# Designing a helical minibinder for a Pediococcus PIN domain protein

The binder covers a mostly helical surface of the target, a PIN domain-containing protein from Pediococcus. Aromatic and aliphatic side chains fill the middle, with loops and charged residues around the rim.

Target sequence: MTKKVNPEVIKYWNNENILVDTNIWLYIYGPEYVDAPKKYSNTFFNMLENGANFYWNFSIISEFINRSTRLSYAAYLKSEGHLREEFDYKRNYRPTQHFKEHYDQAISDIQEILKIATVVQTSKESIENSVNHLSMLDFNDDIIIKDSLINNLNIFTADRDYLSYPDENLKIYCI

Starting binder, 74 residues: SILQEYVKQLQDAKTEEEIAAAMDLIVGYLKDNGYGKDAEVLEAAHRKHPDDADKLLVPVYKVFVKVLWDKQQQ

In silico complex, binder last:
Amino acid sequence: MTKKVNPEVIKYWNNENILVDTNIWLYIYGPEYVDAPKKYSNTFFNMLENGANFYWNFSIISEFINRSTRLSYAAYLKSEGHLREEFDYKRNYRPTQHFKEHYDQAISDIQEILKIATVVQTSKESIENSVNHLSMLDFNDDIIIKDSLINNLNIFTADRDYLSYPDENLKIYCI
Amino acid sequence: SILQEYVKQLQDAKTEEEIAAAMDLIVGYLKDNGYGKDAEVLEAAHRKHPDDADKLLVPVYKVFVKVLWDKQQQ
């Protein structure tokens, strides 16, 4: 079974290669509407300060921007008094200036993350492994795991669903 | 690091006065260490959210990451 490690008790991260999941990136860079648990944010800073090497892949990048703009949509509905069933994300929200501003901010945040994290390019092998050996996880999470295993990365995530993956070579930093 | 202590002070701030004290320390550190433009961004964020530390955390975290990363590259 997957190895769970509590990263809070670890001080030295020298040359640890860590694939950082979307929820962690949102805790550091996400829009002002994100409720970021301090334990995860502080662990991120400790990892970075003490020598960890951060990675992300296209699935994580794509999820980051999608979740950022969905959070801004939910905030817009609340502030404007719209019901979700009466104000459609694609038809009504995406044309707004509020969406454009938050989308542009998410792009700027991605540009900053690219300075500190290495992009793992998802290989044909990762895709084939996910398609042929599907887990109980959603497909994007399965791709993240396969990219991690192929590239010898450990995963930092707040999503405990990764702990159900049946591979002893997978190490998950989760609090 | 001293900046990390100031960030933790903001994380724990509950009153407008505590938020202002933490932000003044963070901004002062940034100005003293060559991050003046980042300090201006945080001053603007503070004016927008003087009573809600949670809305200041991410703006501060982005700057803190930048400072930590720059130290590693030295």
């Amino acid at each position: 079974m997957t190895k769970k490690v509590n990263p809070e008790v670890i001080k030295y991260w020298n040359n640890e290669n860590i694939l950082v999941d979307t929820n962690i990136w949102l805790y550091i860079y996400g829009p002002e509407y994100v409720d970021a648990p301090k334990k995860y944010s502080n662990t991120f800073f400790n990892m970075l300060e003490n020598g960890a090497n951060f990675y992300w892949n296209f699935s994580i990048i794509s999820e980051f921007i999608n979740r950022s703009t969905r959070l801004s949509y939910a905030a817009y509905l609340k502030s404007e008094g719209h019901l979700r069933e009466e104000f459609d994300y694609k038809r009504n929200y995406r044309p707004t200036q509020h969406f454009k501003e938050h989308y542009d901010q998410a792009i700027s945040d991605i540009q900053e993350i690219l300075k500190i994290a290495t992009v793992v390019q998802t290989s044909k092998e990762s895709i084939e492994n996910s398609v042929n050996h599907l887990s109980m996880l959603d497909f994007n999470d399965d791709i993240i795991i396969k990219d991690s295993l192929i590239n010898n990365l450990n995963i930092f995530t707040a999503d405990r669903d990764y702990l159900s993956y049946p591979d002893e070579n997978l190490k998950i930093y989760c609090i | 690091s001293i900046l990390q202590e100031y960030v933790k002070q903001l994380q724990d701030a509950k009153t407008e006065e505590e938020i202002a004290a933490a932000m003044d320390l963070i901004v002062g550190y940034l100005k003293d260490n060559g991050y003046g433009k980042d300090a201006e961004v945080l001053e603007a964020a503070h004016r927008k959210h003087p009573d809600d530390a949670d809305k200041l955390l991410v703006p501060v975290y982005k700057v803190f990451v930048k400072v930590l990363w720059d130290k590693q590259q030295q």

The binder's fourth helix lies across target I28, Y29, F45 and L48, while its first helix reaches target K38 and N42. All structures and binding changes here are computed, with nothing measured in the lab. Each round modifies the reference, meaning the best design so far, and only predicted improvements are carried forward.

## Round 1: V58R

Binder V58, in helix 4, rests against target Y29. V58R, compared with the reference, is predicted to enhance affinity. The arginine hydrogen-bonds to the backbone of target L26, Y27 and V34 and lies against Y27, I28 and V34. Its long reach and hydrogen-bond donors probably suit the exposed carbonyls here. R58 joins the reference.

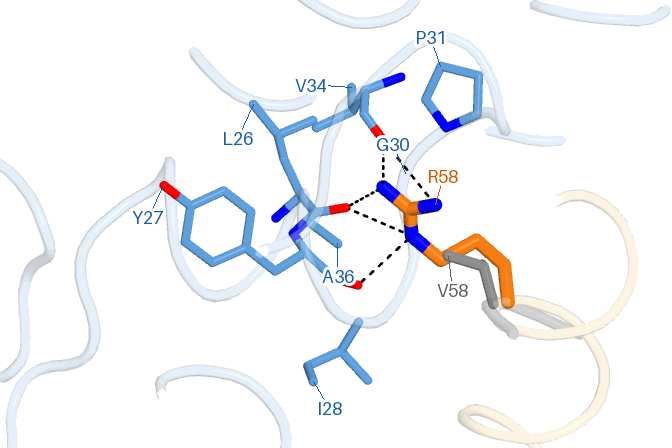
V58R beside target L26, Y27, I28 and V34, with the old side chain gray, the new one orange and target residues blue. In every panel, a dashed line is a polar contact in that particular model; only those that persist from model to model count as bonds in the text.

## Round 2: Y61M

Binder Y61, in helix 4, contacts target I28, S41 and F45. Y61M is predicted to weaken binding. Methionine keeps the same partners and helix 1 gains contacts, but binder R58 loses its bond to target L26. A flexible chain may fill this space less well than a ring.

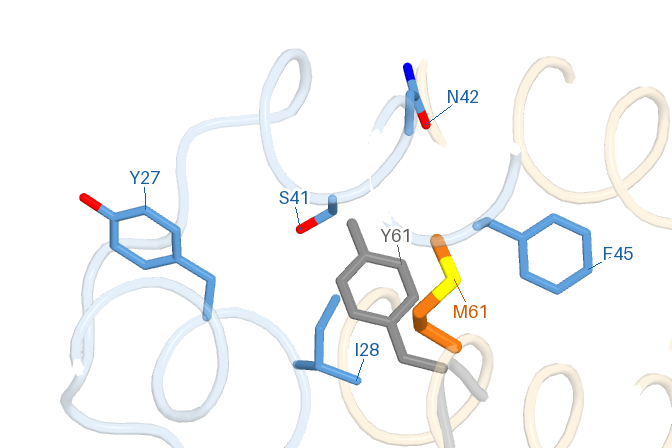
Y61M near target I28, S41 and F45.

## Round 3: K8R+R58V+V65A+L68Y

Binder K8 grazes target N42, R58 holds the target backbone, V65 and L68 share target F45 and L48, and L68 also reaches E49. Summary for these changes: a large predicted setback. The variant cannot be placed reliably, so its contacts are unknown. Losing the arginine while reshaping the hydrophobic center is a plausible cause.

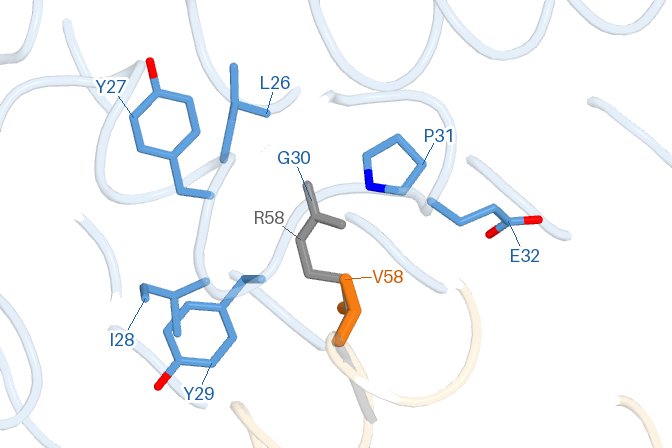
R58V, overlaid on the earlier design's pose, near target L26, Y27, I28 and Y29.

## Round 4: R58K

Binder R58 bonds to the backbone of target L26, Y27 and V34. R58K, compared with the reference, is predicted to reduce affinity. Lysine keeps the L26 and Y27 bonds, loses the V34 bond and lies along target G30, P31, E32 and V34. Charge alone seems insufficient: an amine cannot span the site as arginine's broad guanidinium group does.

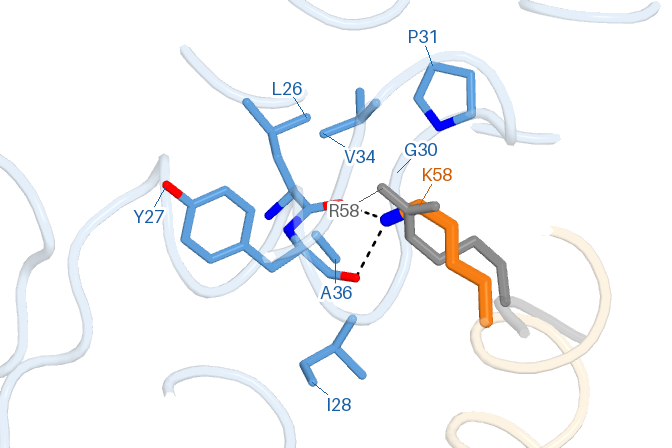
R58K among target L26, Y27, G30, P31 and V34.

## Round 5: Y61E+F64H+V65I+Q72E

Binder Y61, F64 and V65 surround target F45, while Q72 skims target L48 through G51. Together, the changes are predicted to weaken binding greatly. E61 hydrogen-bonds to target S41 but leaves I28, H64 stays on F45, I65 trades L48 for Y29 and F44, and E72 makes little contact. Polar groups beside target F45 are probably costly, though no change is tested alone.

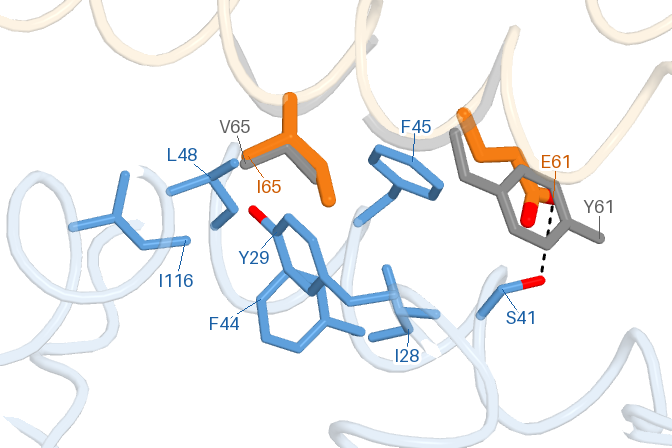
V65I and Y61E near target I28, S41, F44 and F45.

## Round 6: K55R+Y61A+V65A+L68D

Binder K55 brushes target E32, and Y61, V65 and L68 cover target F45 and its neighbors. Summary for this set: a large predicted setback. The binder shifts, and R55 bonds to the backbone of target E32. A61 hardly reaches the target, A65 moves to target I116, and D68 has no lasting contact. Stripping so much nonpolar surface likely unseats the helix.

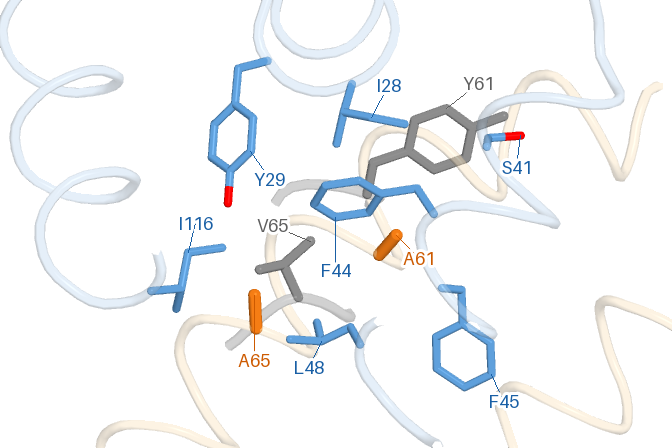
V65A and Y61A near target F44, F45, L48 and I116.

## Round 7: R58P

Binder R58 lies against target Y27, I28 and V34 and bonds to the nearby backbone. R58P, compared with the reference, is predicted to reduce affinity. Proline only grazes target Y27, I28 and A36. It has no hydrogen-bond donor, which may explain the loss in this design.

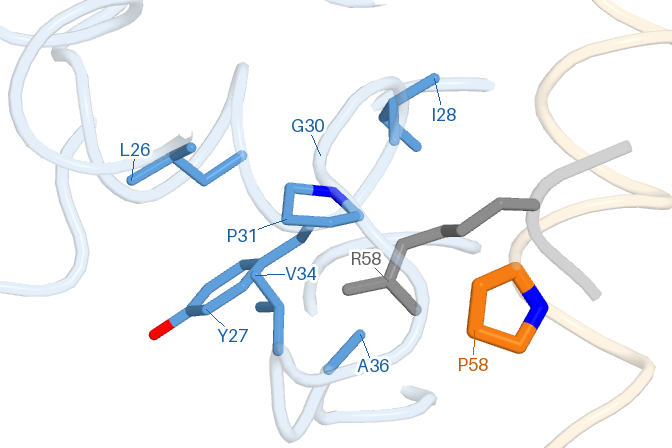
R58P near target Y27, I28 and A36.

## Round 8: Q11W+Y61M+L68F+Q72A

Binder Q11, in helix 1, hydrogen-bonds to target K38 and N42. Y61 and L68 flank target F45, and Q72 lightly touches the L48 region. The combination is predicted to weaken binding greatly. W11 keeps target K38 but loses N42, M61 retains only F45, F68 retains only E49, and A72 loses touch. Poorer coverage of the center probably contributes, and Y61M alone was already unfavorable.

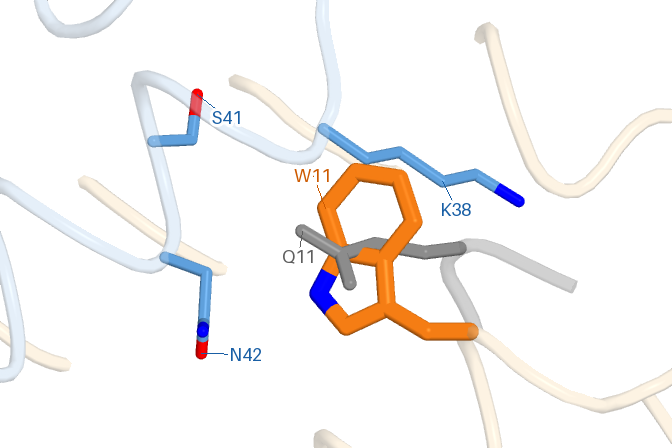
Q11W beside target K38 and N42.

## Round 9: Q4F+A21E+K55R+Q72R

Binder Q4, in helix 1, skims target N42, F45 and E49, and A21, in helix 2, has no stable contact. K55 brushes target E32, and Q72 brushes L48 through G51. Summary for these changes: a predicted improvement.

F4 settles against target N42 and F45, and R55 against Y33, while E21 stays out of contact. R72 bonds to the backbone of target L48 and A52 and lies along L48 and G51. Binder Q11 loses its backbone bond to target K38. Extra cover for F45 and an arginine at the end of a target helix, where carbonyls are exposed, could both help. All four changes join the reference.

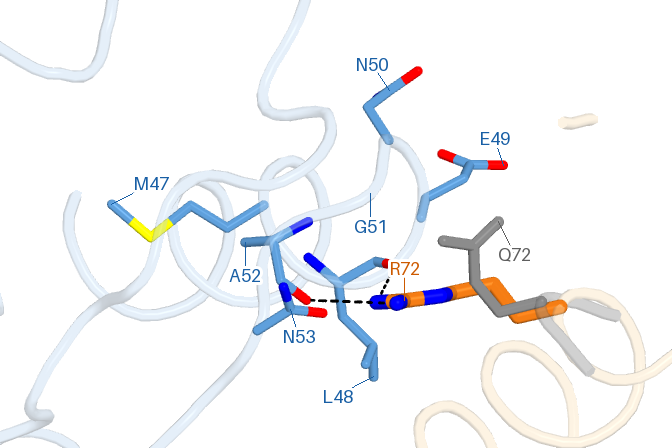
Q72R near target L48, G51 and A52.

## Round 10: F4W+K8E+Q11N+L68R

Binder F4, K8 and Q11 border target N42, and L68 contacts target F45, L48 and E49. This set, compared with the reference, is predicted to reduce affinity. W4 extends to target N46 and E49, E8 still only grazes N42, and the shorter N11 loses its N42 bond. R68 forms a salt bridge with target E49 but abandons F45 and L48. The new contacts apparently do not repay the losses.

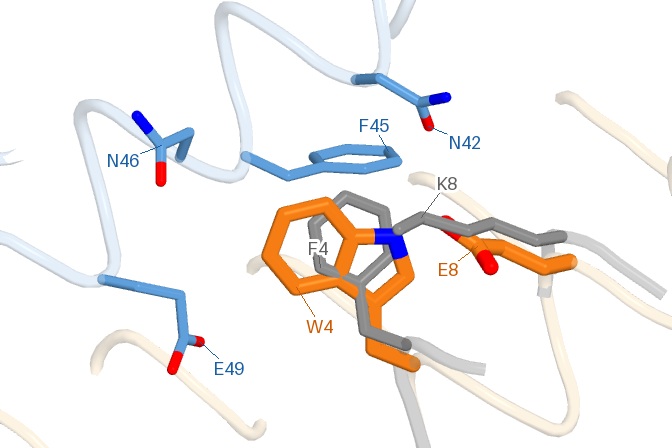
F4W and K8E near target N42, F45, N46 and E49.

## Round 11: R72Y

Binder R72 bonds to the backbone of target L48 and A52. R72Y is predicted to weaken binding. Tyrosine rests against target E49 and makes neither bond. This suggests that R72 earns its place through hydrogen bonding, which bulk cannot replace.

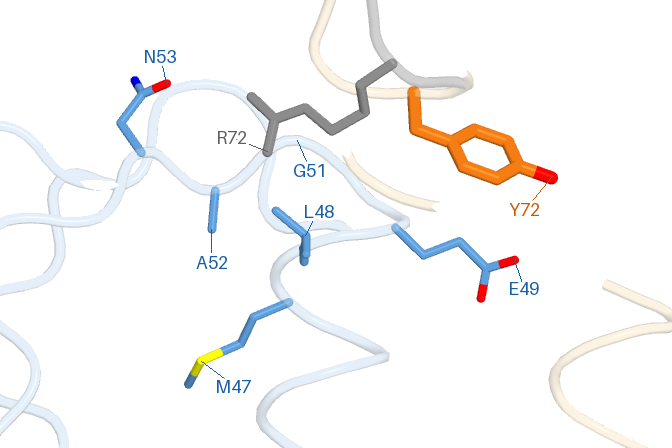
R72Y beside target L48, E49 and A52.

## Round 12: Q11V

Binder Q11 lies against target K38 and hydrogen-bonds to N42. Summary for Q11V: a predicted setback. Valine keeps the K38 contact, but its side chain cannot hydrogen-bond. The missing N42 bond is the likely cost, even though binder V65 gains target Y29 and I116.

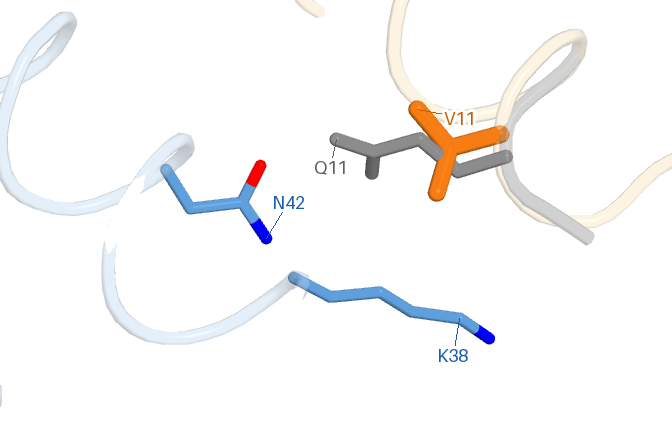
Q11V near target K38 and N42.

## Round 13: P59H

Binder P59, in helix 4, has no persistent contact with the target. P59H, compared with the reference, is predicted to reduce affinity sharply. H59 and binder K48 and H49 all engage target E32. Meanwhile, binder F4 loses target N42, R58 loses I28, and D12 loses its salt bridge to K38. Proline may shape the helix so that these residues line up.

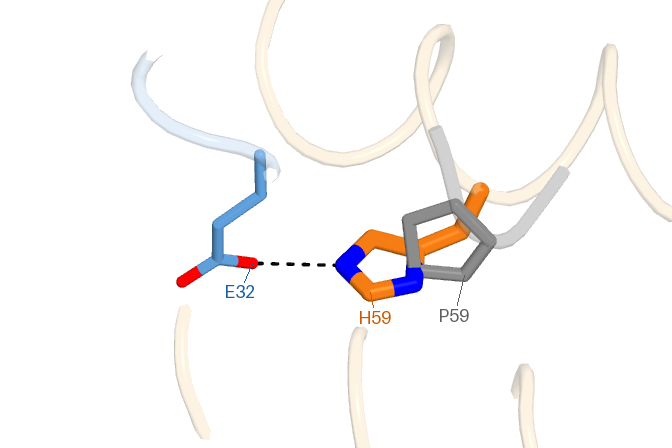
P59H beside target E32.

## Round 14: F4W+G28K+A45V+R55P

Binder F4 contacts target N42 and F45, and R55 contacts Y33. Binder G28 and A45, in helices 2 and 3, have no stable partners. The changes are predicted to leave binding about the same. W4 adds target N46 and E49, P55 touches E32, and K28 and V45 remain out of contact. Positions 4 and 55 seem to allow some latitude, unless effects cancel. The reference stands.

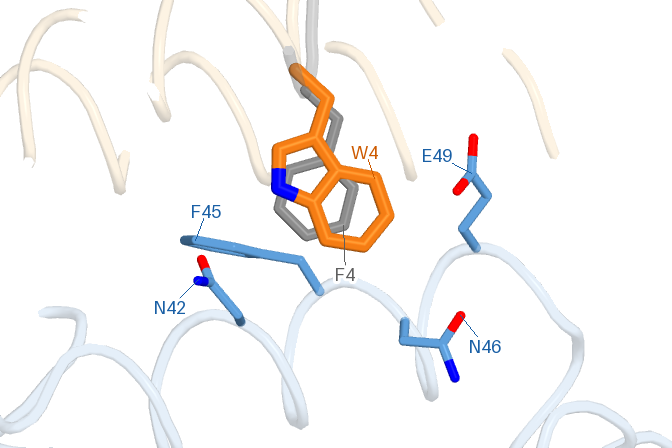
F4W near target N42, F45, N46 and E49.

## Round 15: Q11E+K62V+F64L+L68I

Binder Q11 contacts target K38 and N42, and F64 and L68 contact F45. K62, in helix 4, leans on target Y29 and forms a salt bridge with D109. Summary for this set: a predicted setback. E11, L64 and I68 keep their partners, while V62 keeps only Y29. The lost salt bridge may matter, as may binder R58 losing its bond to target Y27.

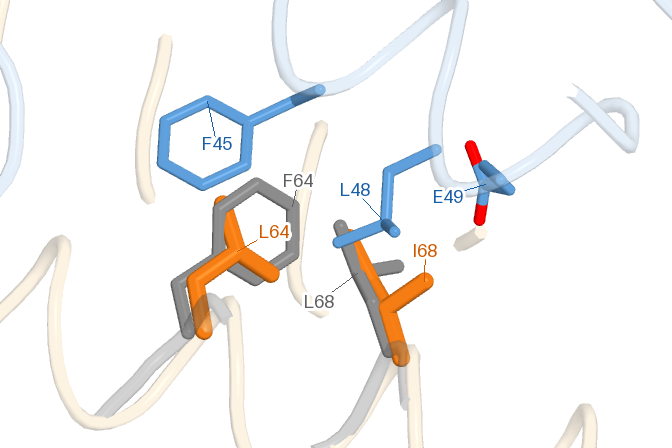
L68I and F64L near target F45, L48 and E49.

## Round 16: R55K+L56N+R58P+V65A

Binder R55 touches target Y33, L56 has no regular partner, R58 holds the target backbone, and V65 contacts F45 and L48. This set, compared with the reference, is predicted to roughly preserve affinity. K55 and A65 make only faint contact, N56 makes no steady contact, and P58 rests on target E32. The contacts do not explain why this is tolerated when R58P alone was unfavorable in the earlier reference. Nothing is carried forward.

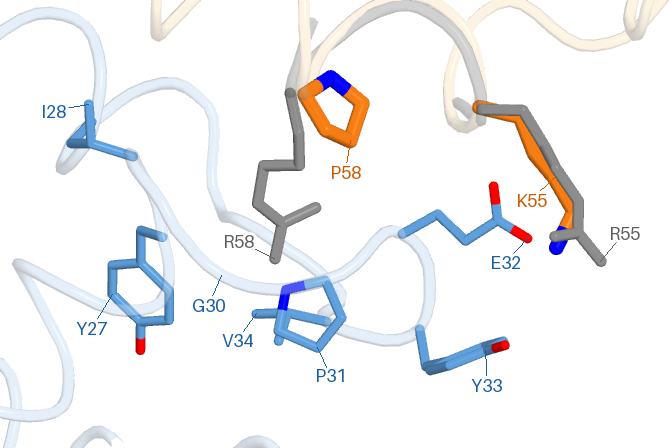
R58P and R55K near target E32, Y33 and V34.

## Round 17: L68Y

Binder L68 spans target F45, L48 and E49. L68Y is predicted to weaken binding. Tyrosine keeps L48 and E49 but loses F45, as phenylalanine did in round 8. A rigid ring probably fits this spot less well than leucine.

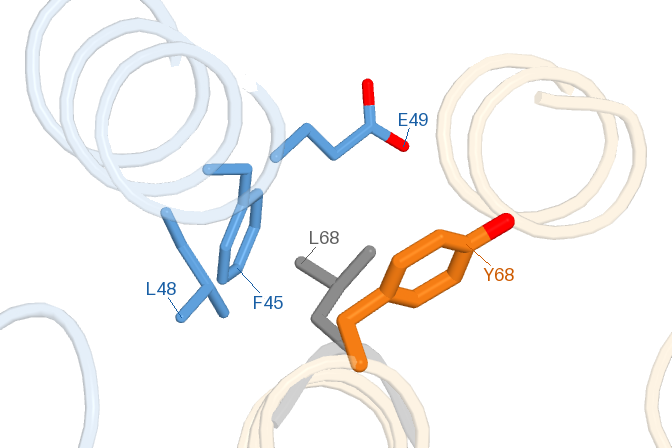
L68Y near target F45, L48 and E49.

## What the predictions favor

The best design comes from round 9 and carries Q4F+A21E+K55R+V58R+Q72R. It is predicted to bind far better than the start, with a confidently modelled interface.

Final binder: SILFEYVKQLQDAKTEEEIAEAMDLIVGYLKDNGYGKDAEVLEAAHRKHPDDADRLLRPVYKVFVKVLWDKRQQ

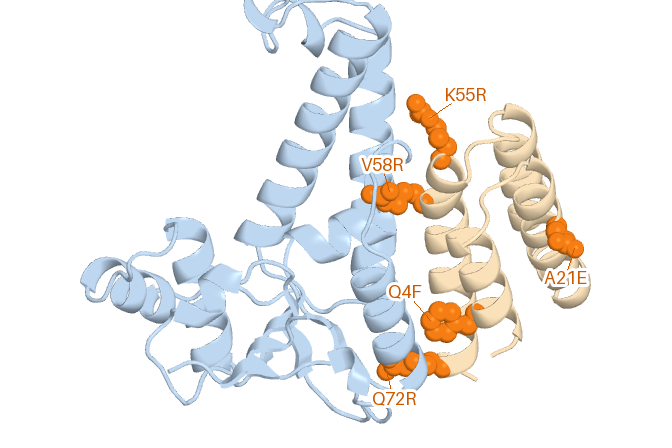
The final complex, with the target pale blue, the binder pale orange and side chains that differ from the start as orange spheres.

The predictions favor nonpolar cover for target F45 and L48, supplied by binder F4, Y61, F64, V65, L68 and W69. Tyrosine is preferred to methionine at 61 and leucine to tyrosine at 68, while position 4 appears to accept either phenylalanine or tryptophan.

At the rim, they favor arginines that reach the target backbone, at binder positions 72 and 58, although round 16 shows that R58 is not always required. Binder Q11 supplies a useful hydrogen bond to target N42. The salt bridges from binder D12 to target K38 and from binder K62 to target D109 are present but never tested alone.

The predictions argue against charged residues in the hydrophobic center, shrinking several central side chains together, and replacing binder P59 with histidine, even when such changes create new contacts.